# Point mutations in a three-helix minibinder against a bacterial copper-binding four-helix bundle

The target is a bacterial four-helix bundle copper-binding protein, and the binder is a 63-residue minibinder.

Target sequence: MSHHSSPEMQACIANCLDCFAKCEMCIAHCIGEAGMEACLKACLDCATTCPACVTLMSYESPLHAKMCGVCADACAICATECEKFPDHDHCRLCAEACRKCEASCHAMSQGM

Starting binder sequence: MDDEDFLRIILKLFARFADDEEDQEMVEEVLEKADELDPDEVMELVVEVIMEIMKRRIRRLRS

Structure prediction before any mutation:
Amino acid sequence: MSHHSSPEMQACIANCLDCFAKCEMCIAHCIGEAGMEACLKACLDCATTCPACVTLMSYESPLHAKMCGVCADACAICATECEKFPDHDHCRLCAEACRKCEASCHAMSQGM
Amino acid sequence: MDDEDFLRIILKLFARFADDEEDQEMVEEVLEKADELDPDEVMELVVEVIMEIMKRRIRRLRS
């Protein structure tokens, strides 16, 4: 019997991939800048958890909901930190992606 | 903005998910098309290719 990911899961996967790309772009443009250590660490956390969510959701691992919960928390922190730098375009774009990813990962963690 | 940073990030994404030779062929096709597309269009292709890579992997796990 075939398993197909739901439209909600497919959207969450796309959000995680976009969030990863935006976090990596933010890291690249903010590395070495004074005062941005917390933002960079939060982006690194998201860059770690978002691909893991994609993998676990794609395989329908029984662990995907727990991983998405961790990722939602990482995305929330990252969005909060990036929003402190609204004059940095990459931080603003990263925060937007993280808020979308936070919402979809949170829903996924709750079993939708 | 910086084309080299964007390419590096795309390669990082593919490195996380692409594994076998068929995956790498799809990656190379996206990279060849990247010169003709804007960054948003390239990102949509990257997402689509990664989703296809993962779907194929799931199919190979079936008997």

All structures here are computer models, and every binding effect is predicted by scoring those modelled interfaces, not measured.

The site lies on the target's helices. Much of it is greasy: Ile13, Ala14, Leu17, Phe20, Ala21, Met25, Pro51 and Val54. Asp18 and Glu24 add negative charge, and Thr55, Ser58 and Tyr59 form a more polar end.

The binder covers it with helices 1 and 3. From helix 1, Phe6 meets target Met25, Ile9 meets Ala21, Glu24 and Met25, Lys12 forms a salt bridge with Glu24, Leu13 meets Phe20, and Phe17 meets Leu17, Pro51 and Val54. From helix 3, Met43, Val47, Ile50 and Met51 cover Ile13, Ala14, Leu17 and Ala21, while Met54, Arg57 and Ile58 reach Tyr59. This starting design is the first incumbent.

## 1. Phe17→Glu

The mutation replaces an aromatic side chain on binder helix 1 with an acidic one, and the mutant is predicted to bind worse. The incumbent stays. Phe17 rests against target Leu17, Pro51 and Val54; Glu17 keeps only a marginal contact with Tyr59. Binder Phe6 gains Ala21, which does not make up the difference. A likely reason is that a charged side chain is a poor partner for this greasy patch.

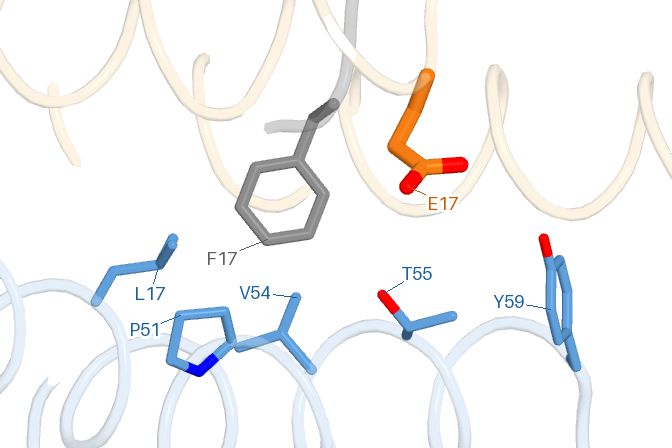
Close-up of Phe17→Glu with target Leu17, Pro51, Val54, Thr55 and Tyr59; the old side chain is gray, the new one orange and the target's residues blue. Only one of the repeated predictions is pictured each time, with dashes for its possible hydrogen bonds; a bond that most other predictions lack is treated as absent in the text.

## 2. Arg16→Glu, Val47→Leu and Ile58→Val

This mutant combines a charge reversal on helix 1 with two aliphatic swaps on helix 3. Predicted binding is strongly reduced, and the incumbent is kept. Before the change, Arg16 grazes target Ala47 and Pro51, Val47 sits against Ala14 and Leu17, and Ile58 lies on Tyr59. The mutant's interface is not modelled reliably, so its contacts cannot be read, and the three mutations cannot be told apart here.

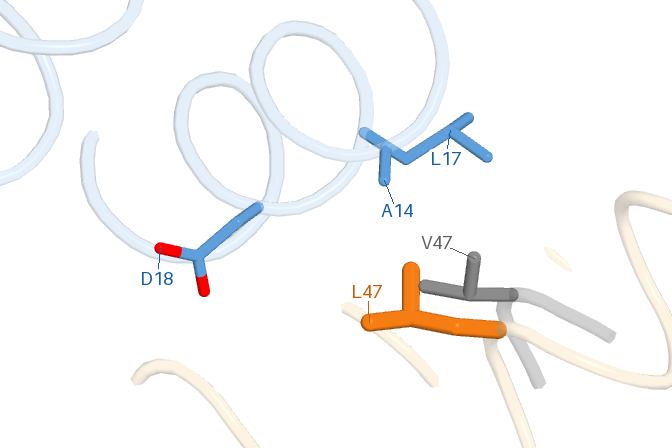
Close-up of Val47→Leu, with the mutant laid onto the earlier design's pose, near target Ala14, Leu17 and Asp18.

## 3. Arg57→Leu

Here a basic residue near the end of helix 3 becomes aliphatic. The mutation is predicted to be deleterious, so the incumbent remains. Arg57 lies along target Tyr59, whereas the position of Leu57 against the target is uncertain. The swap removes a positive charge and some reach, which may be what costs binding, but the model gives no dependable new contacts to confirm it.

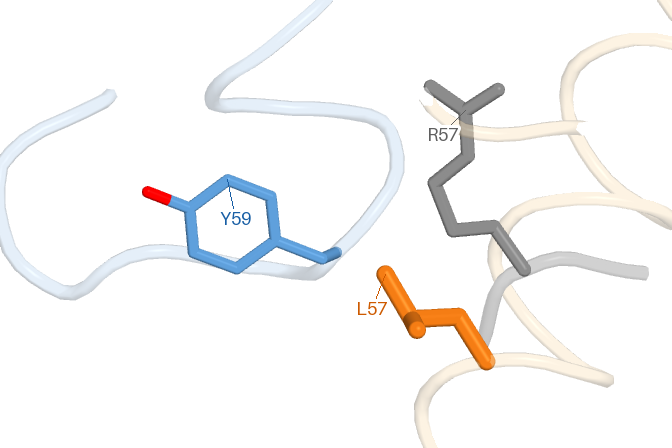
Close-up of Arg57→Leu with target Tyr59.

## 4. Ile58→Val

This mutation trims one carbon from an aliphatic side chain on helix 3. Predicted binding is essentially unchanged, and the incumbent is retained. Both Ile58 and Val58 rest on target Tyr59. Elsewhere the mutant gains contacts from Met1 to Lys22 and from Phe6 to Asp18 and Ala21, without a visible benefit. The likely reading is that either aliphatic side chain is enough beside Tyr59.

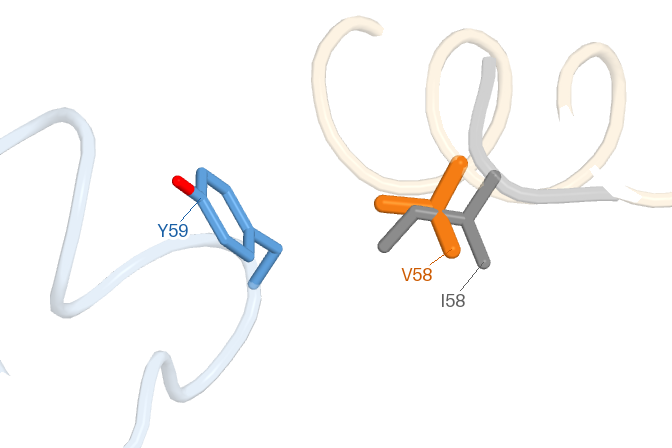
Close-up of Ile58→Val, with the old binder laid onto the new pose, near target Tyr59.

## 5. Asp5→Tyr, Arg8→Leu and Met51→Gln

Two charged residues on helix 1 are replaced, along with a methionine on helix 3. Together the mutations are expected to hurt binding, and the incumbent stands. Asp5 touches target Met25 and His29 only lightly, Arg8 has no lasting contact, and Met51 lies against Ile13 and Ala14. The new interface is poorly defined. Polar Gln51 may suit the greasy Ile13 and Ala14 less well, but the grouping leaves its share unknown.

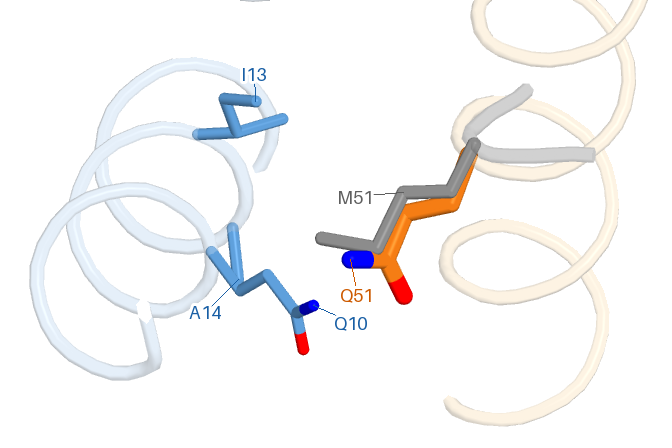
Close-up of Met51→Gln, with the mutant laid onto the earlier design's pose, near target Gln10, Ile13 and Ala14.

## 6. Phe6→Tyr

The mutation adds a hydroxyl to an aromatic ring on helix 1. The mutant is predicted to bind better and becomes the new incumbent. Phe6 sits on target Met25; Tyr6 instead lies against Asp18 and Ala21 and forms a hydrogen bond to Asp18. Nearby, binder Ile10 gains Ala21, and Phe14 gains Leu17 and Val54. The hydroxyl probably helps by giving acidic Asp18 a polar partner while the ring still covers Ala21.

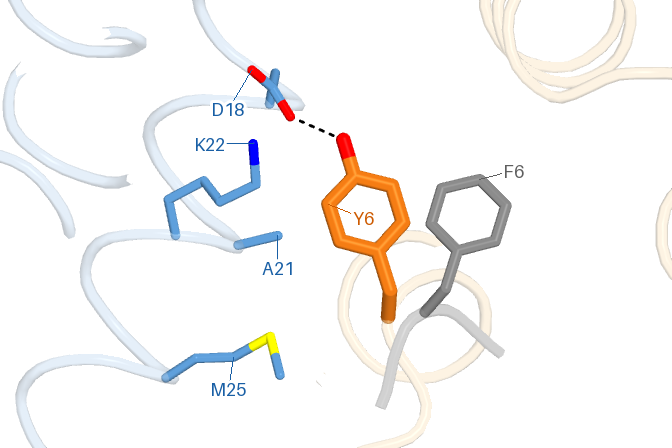
Close-up of Phe6→Tyr, with the old binder laid onto the new pose, near target Asp18, Ala21, Lys22 and Met25.

## 7. Val47→Leu

This helix 3 mutation, seen earlier within a group, is now tested alone on the Tyr6 design. It is predicted to diminish binding severely, so the incumbent is unchanged. Val47 touches target Gln10, Ile13 and Ala14, while Leu47 keeps only Ile13, and binder Met43 loses Leu17. The extra bulk of leucine probably fits this close contact poorly.

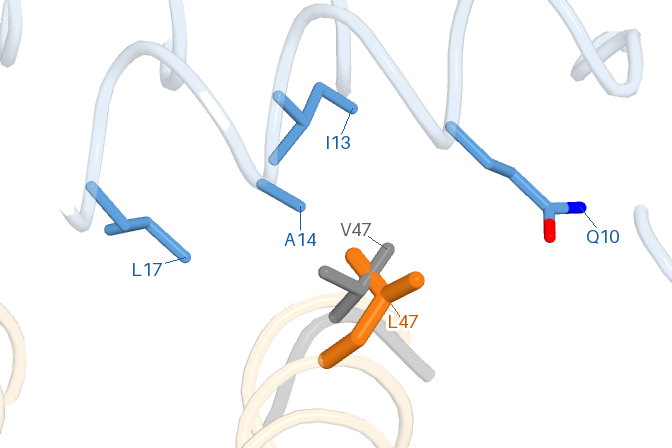
Close-up of Val47→Leu with target Gln10, Ile13, Ala14 and Leu17.

## 8. Met1→Val, Ile9→Val and Arg57→Lys

One mutation falls in the leading loop, one on helix 1 and one on helix 3. As a set they are predicted to boost binding, and this mutant takes over as the incumbent. Only residue 9 has steady target contacts: Ile9 meets Phe20 and Ala21, and Val9 meets Ala21, Glu24 and Met25. The binder also shifts. Asp5 gains Met25, and Lys12 gains Phe20 and a salt bridge with Glu24, while Tyr6 gives up its hydrogen bond to Asp18 and its contact with Ala21. The added salt bridge may contribute, but no single mutation can be credited.

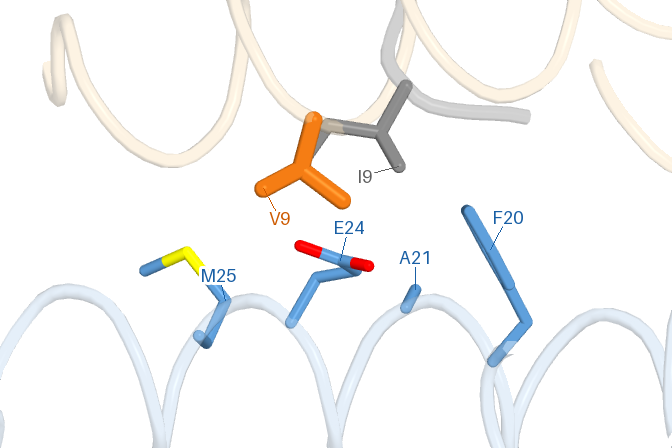
Close-up of Ile9→Val with target Phe20, Ala21, Glu24 and Met25.

## 9. Asp5→Ala, Met43→Leu and Met51→Ile

An acidic residue on helix 1 and two methionines on helix 3 all become aliphatic. Predicted binding is greatly reduced, and the incumbent holds. The mutated positions keep target contacts: residue 5 stays on Met25, residue 51 stays on Gln10 and Ile13, and residue 43 moves from Asp18 to Ala14 and Leu17. The binder shifts, however, and Phe17 loses Leu17 and Pro51. That loss may account for part of the drop, though the mutations remain unseparated.

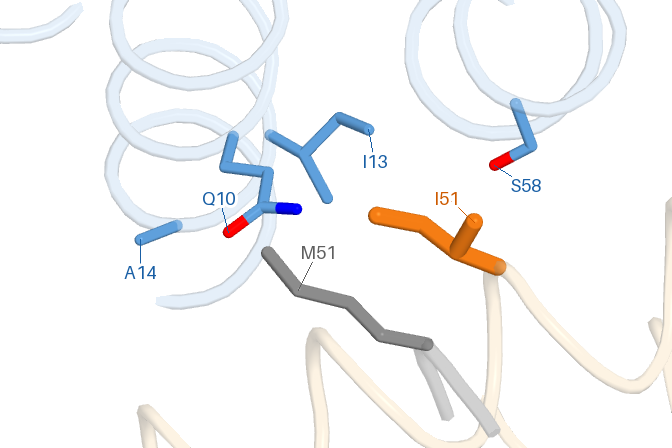
Close-up of Met51→Ile with target Gln10, Ile13, Ala14 and Ser58.

## 10. Tyr6→Phe

The helix 1 hydroxyl is removed again, now from the shifted design. The mutation is predicted to be neutral, and the incumbent is kept. Tyr6 and Phe6 both rest on target Met25. Since Tyr6 has no hydrogen bond to Asp18 in this incumbent, there is probably little for the hydroxyl to lose.

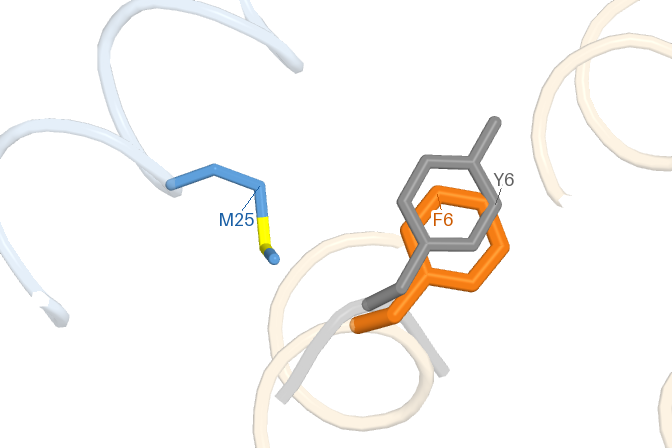
Close-up of Tyr6→Phe with target Met25.

## 11. Met54→Ile

On helix 3, a long, flexible side chain gives way to a shorter, branched one. The mutant is predicted to bind worse, leaving the incumbent in place. Met54 lies against target Thr55 and Ser58; Ile54 touches Ser58 and Tyr59. The binder shifts too: Tyr6 regains its hydrogen bond to Asp18, but Asp5 loses Met25 and Val9 loses Ala21 and Met25. The shorter side chain may force this trade.

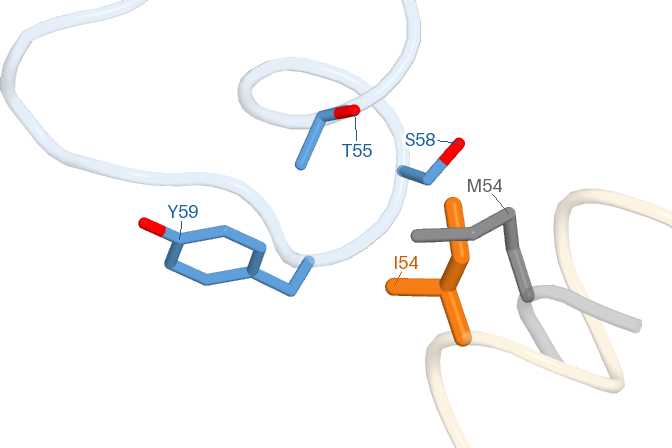
Close-up of Met54→Ile with target Thr55, Ser58 and Tyr59.

## 12. Leu13→Arg

A greasy helix 1 residue becomes long and positively charged. Predicted binding is about the same, and the incumbent stays. Leu13 touches target Leu17 and Phe20, and Arg13 touches Phe20 and Pro51. As the binder shifts, Tyr6 regains Asp18 and Ala21, while Asp5 and Val9 lose Met25 and Lys12 loses Phe20. The gains and losses plausibly cancel.

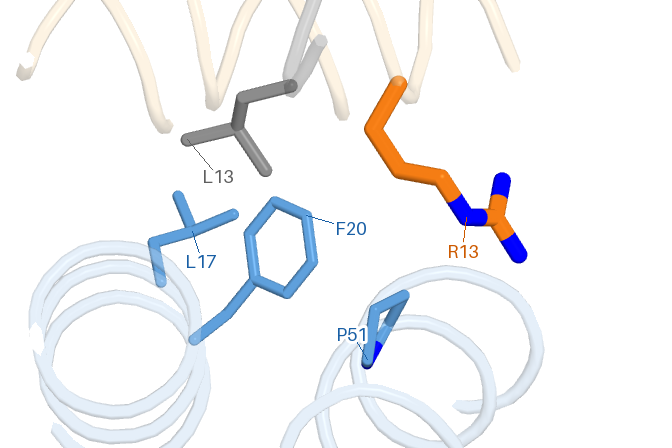
Close-up of Leu13→Arg with target Leu17, Phe20 and Pro51.

## 13. Leu13→Phe

The same helix 1 position now receives an aromatic ring. Again, no clear change in binding is predicted, and the incumbent is retained. Phe13 reaches target Phe20 and Pro51, as Arg13 does. Tyr6 gains Ala21 and Lys22, but Lys12 loses its salt bridge with Glu24. Position 13 seems to accept quite different side chains, perhaps because it can keep Phe20 covered with each.

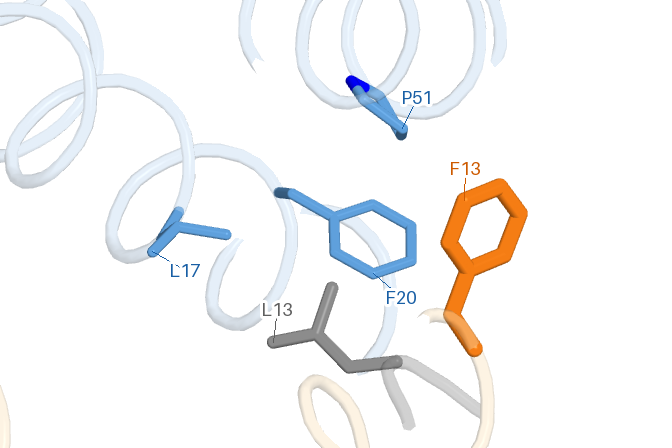
Close-up of Leu13→Phe with target Leu17, Phe20 and Pro51.

## 14. Asp5→Asn

This mutation removes the negative charge at position 5 of helix 1 and barely changes its size. It is predicted to be highly deleterious, and the incumbent stands. Asp5 rests on target Met25, while Asn5 only grazes it; Leu13 also loses Leu17, and Met43 loses Asp18. The lost charge is the obvious chemical difference, but these contacts do not explain so large an effect.

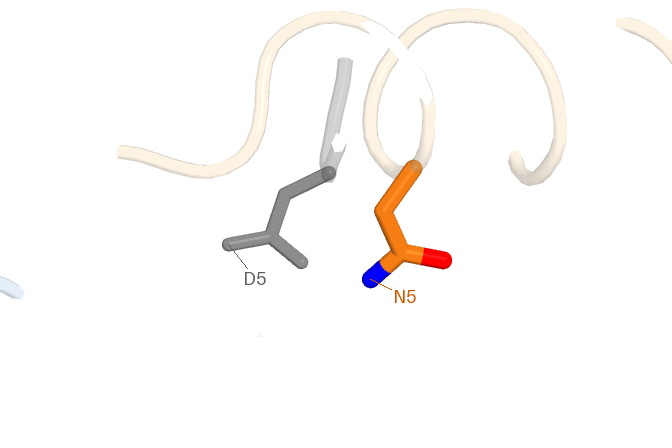
Close-up of Asp5→Asn, with the old binder laid onto the new pose; no target residue is close enough to be drawn.

## 15. Asp5→Met, Arg16→Glu and Arg62→Tyr

Two helix 1 charges are altered, and an arginine near the end of helix 3 becomes aromatic. The combination is expected to hurt binding badly, so the incumbent remains. Met5 only brushes target Met25 and His29, Glu16 loses Pro51, and residue 62 has no steady contact before or after. Although Met43 gains Leu17 and Met54 gains Tyr59, Lys12 loses Phe20 and Leu13 loses Leu17. The separate contributions are unknown.

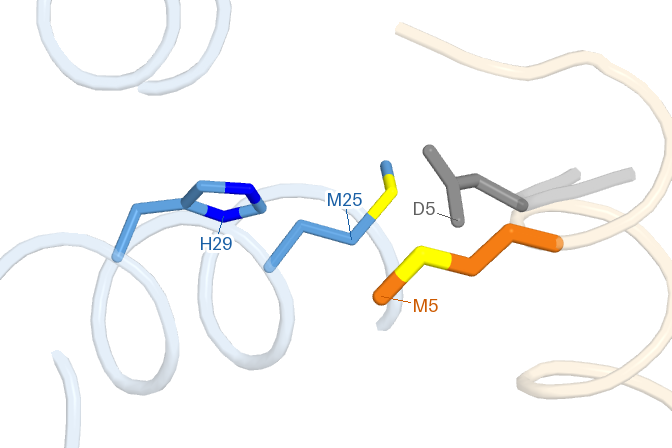
Close-up of Asp5→Met, with the old binder laid onto the new pose, near target Met25 and His29.

## 16. Ile58→Ala

The helix 3 side chain beside target Tyr59 is cut down to a single methyl. The mutation is predicted to be neutral, and the incumbent is unchanged. Ala58 still touches Tyr59, and Met54 gains contact with the same residue. This may be why the smaller side chain costs nothing noticeable.

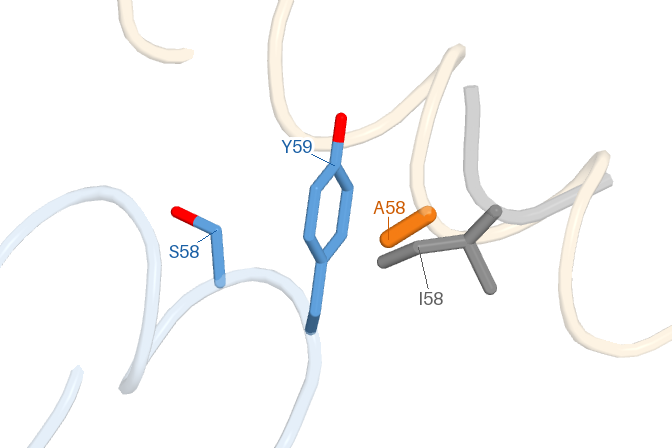
Close-up of Ile58→Ala with target Ser58 and Tyr59.

## Final design

The best design is the incumbent set by Met1→Val, Ile9→Val and Arg57→Lys on top of Phe6→Tyr. It is predicted to bind far better than the starting design, and its modelled interface is confident.

Final binder sequence: VDDEDYLRVILKLFARFADDEEDQEMVEEVLEKADELDPDEVMELVVEVIMEIMKRKIRRLRS

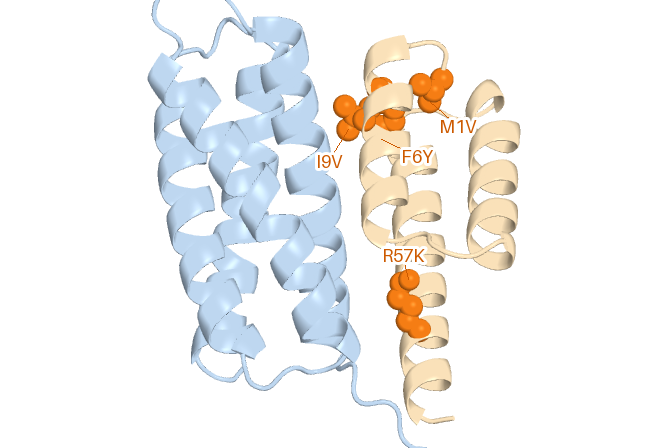
The whole final complex, with the target in pale blue, the binder in pale orange and the side chains that differ from the start as orange spheres.

## What this target wants from a binder

The predictions favor two helices that lay greasy side chains along the target's Ile13, Ala14, Leu17, Ala21, Met25, Pro51 and Val54. Position 17 calls for a large greasy group such as phenylalanine; glutamate is unfavorable there. Position 47 favors compact valine over leucine. At position 54, flexible methionine is preferred to isoleucine.

Position 6 suits an aromatic residue. Tyrosine helps in the starting pose, where it can hydrogen bond to target Asp18, but matches phenylalanine once the binder has shifted. Position 5 favors aspartate: asparagine alone is strongly unfavorable, and every group of mutations that replaces Asp5 also does worse, for reasons the contacts leave open.

Positions 13 and 58 are forgiving, so they are sensible places to adjust other properties. Lys12 is worth keeping for its salt bridge with target Glu24, although it was never mutated. Some advice is less certain. Leucine at position 57 is unfavorable, while lysine appears in the best design, which hints at a basic residue. Arg16→Glu and changes to Met43 and Met51 occur only in losing groups, so caution is reasonable but their individual effects are unresolved.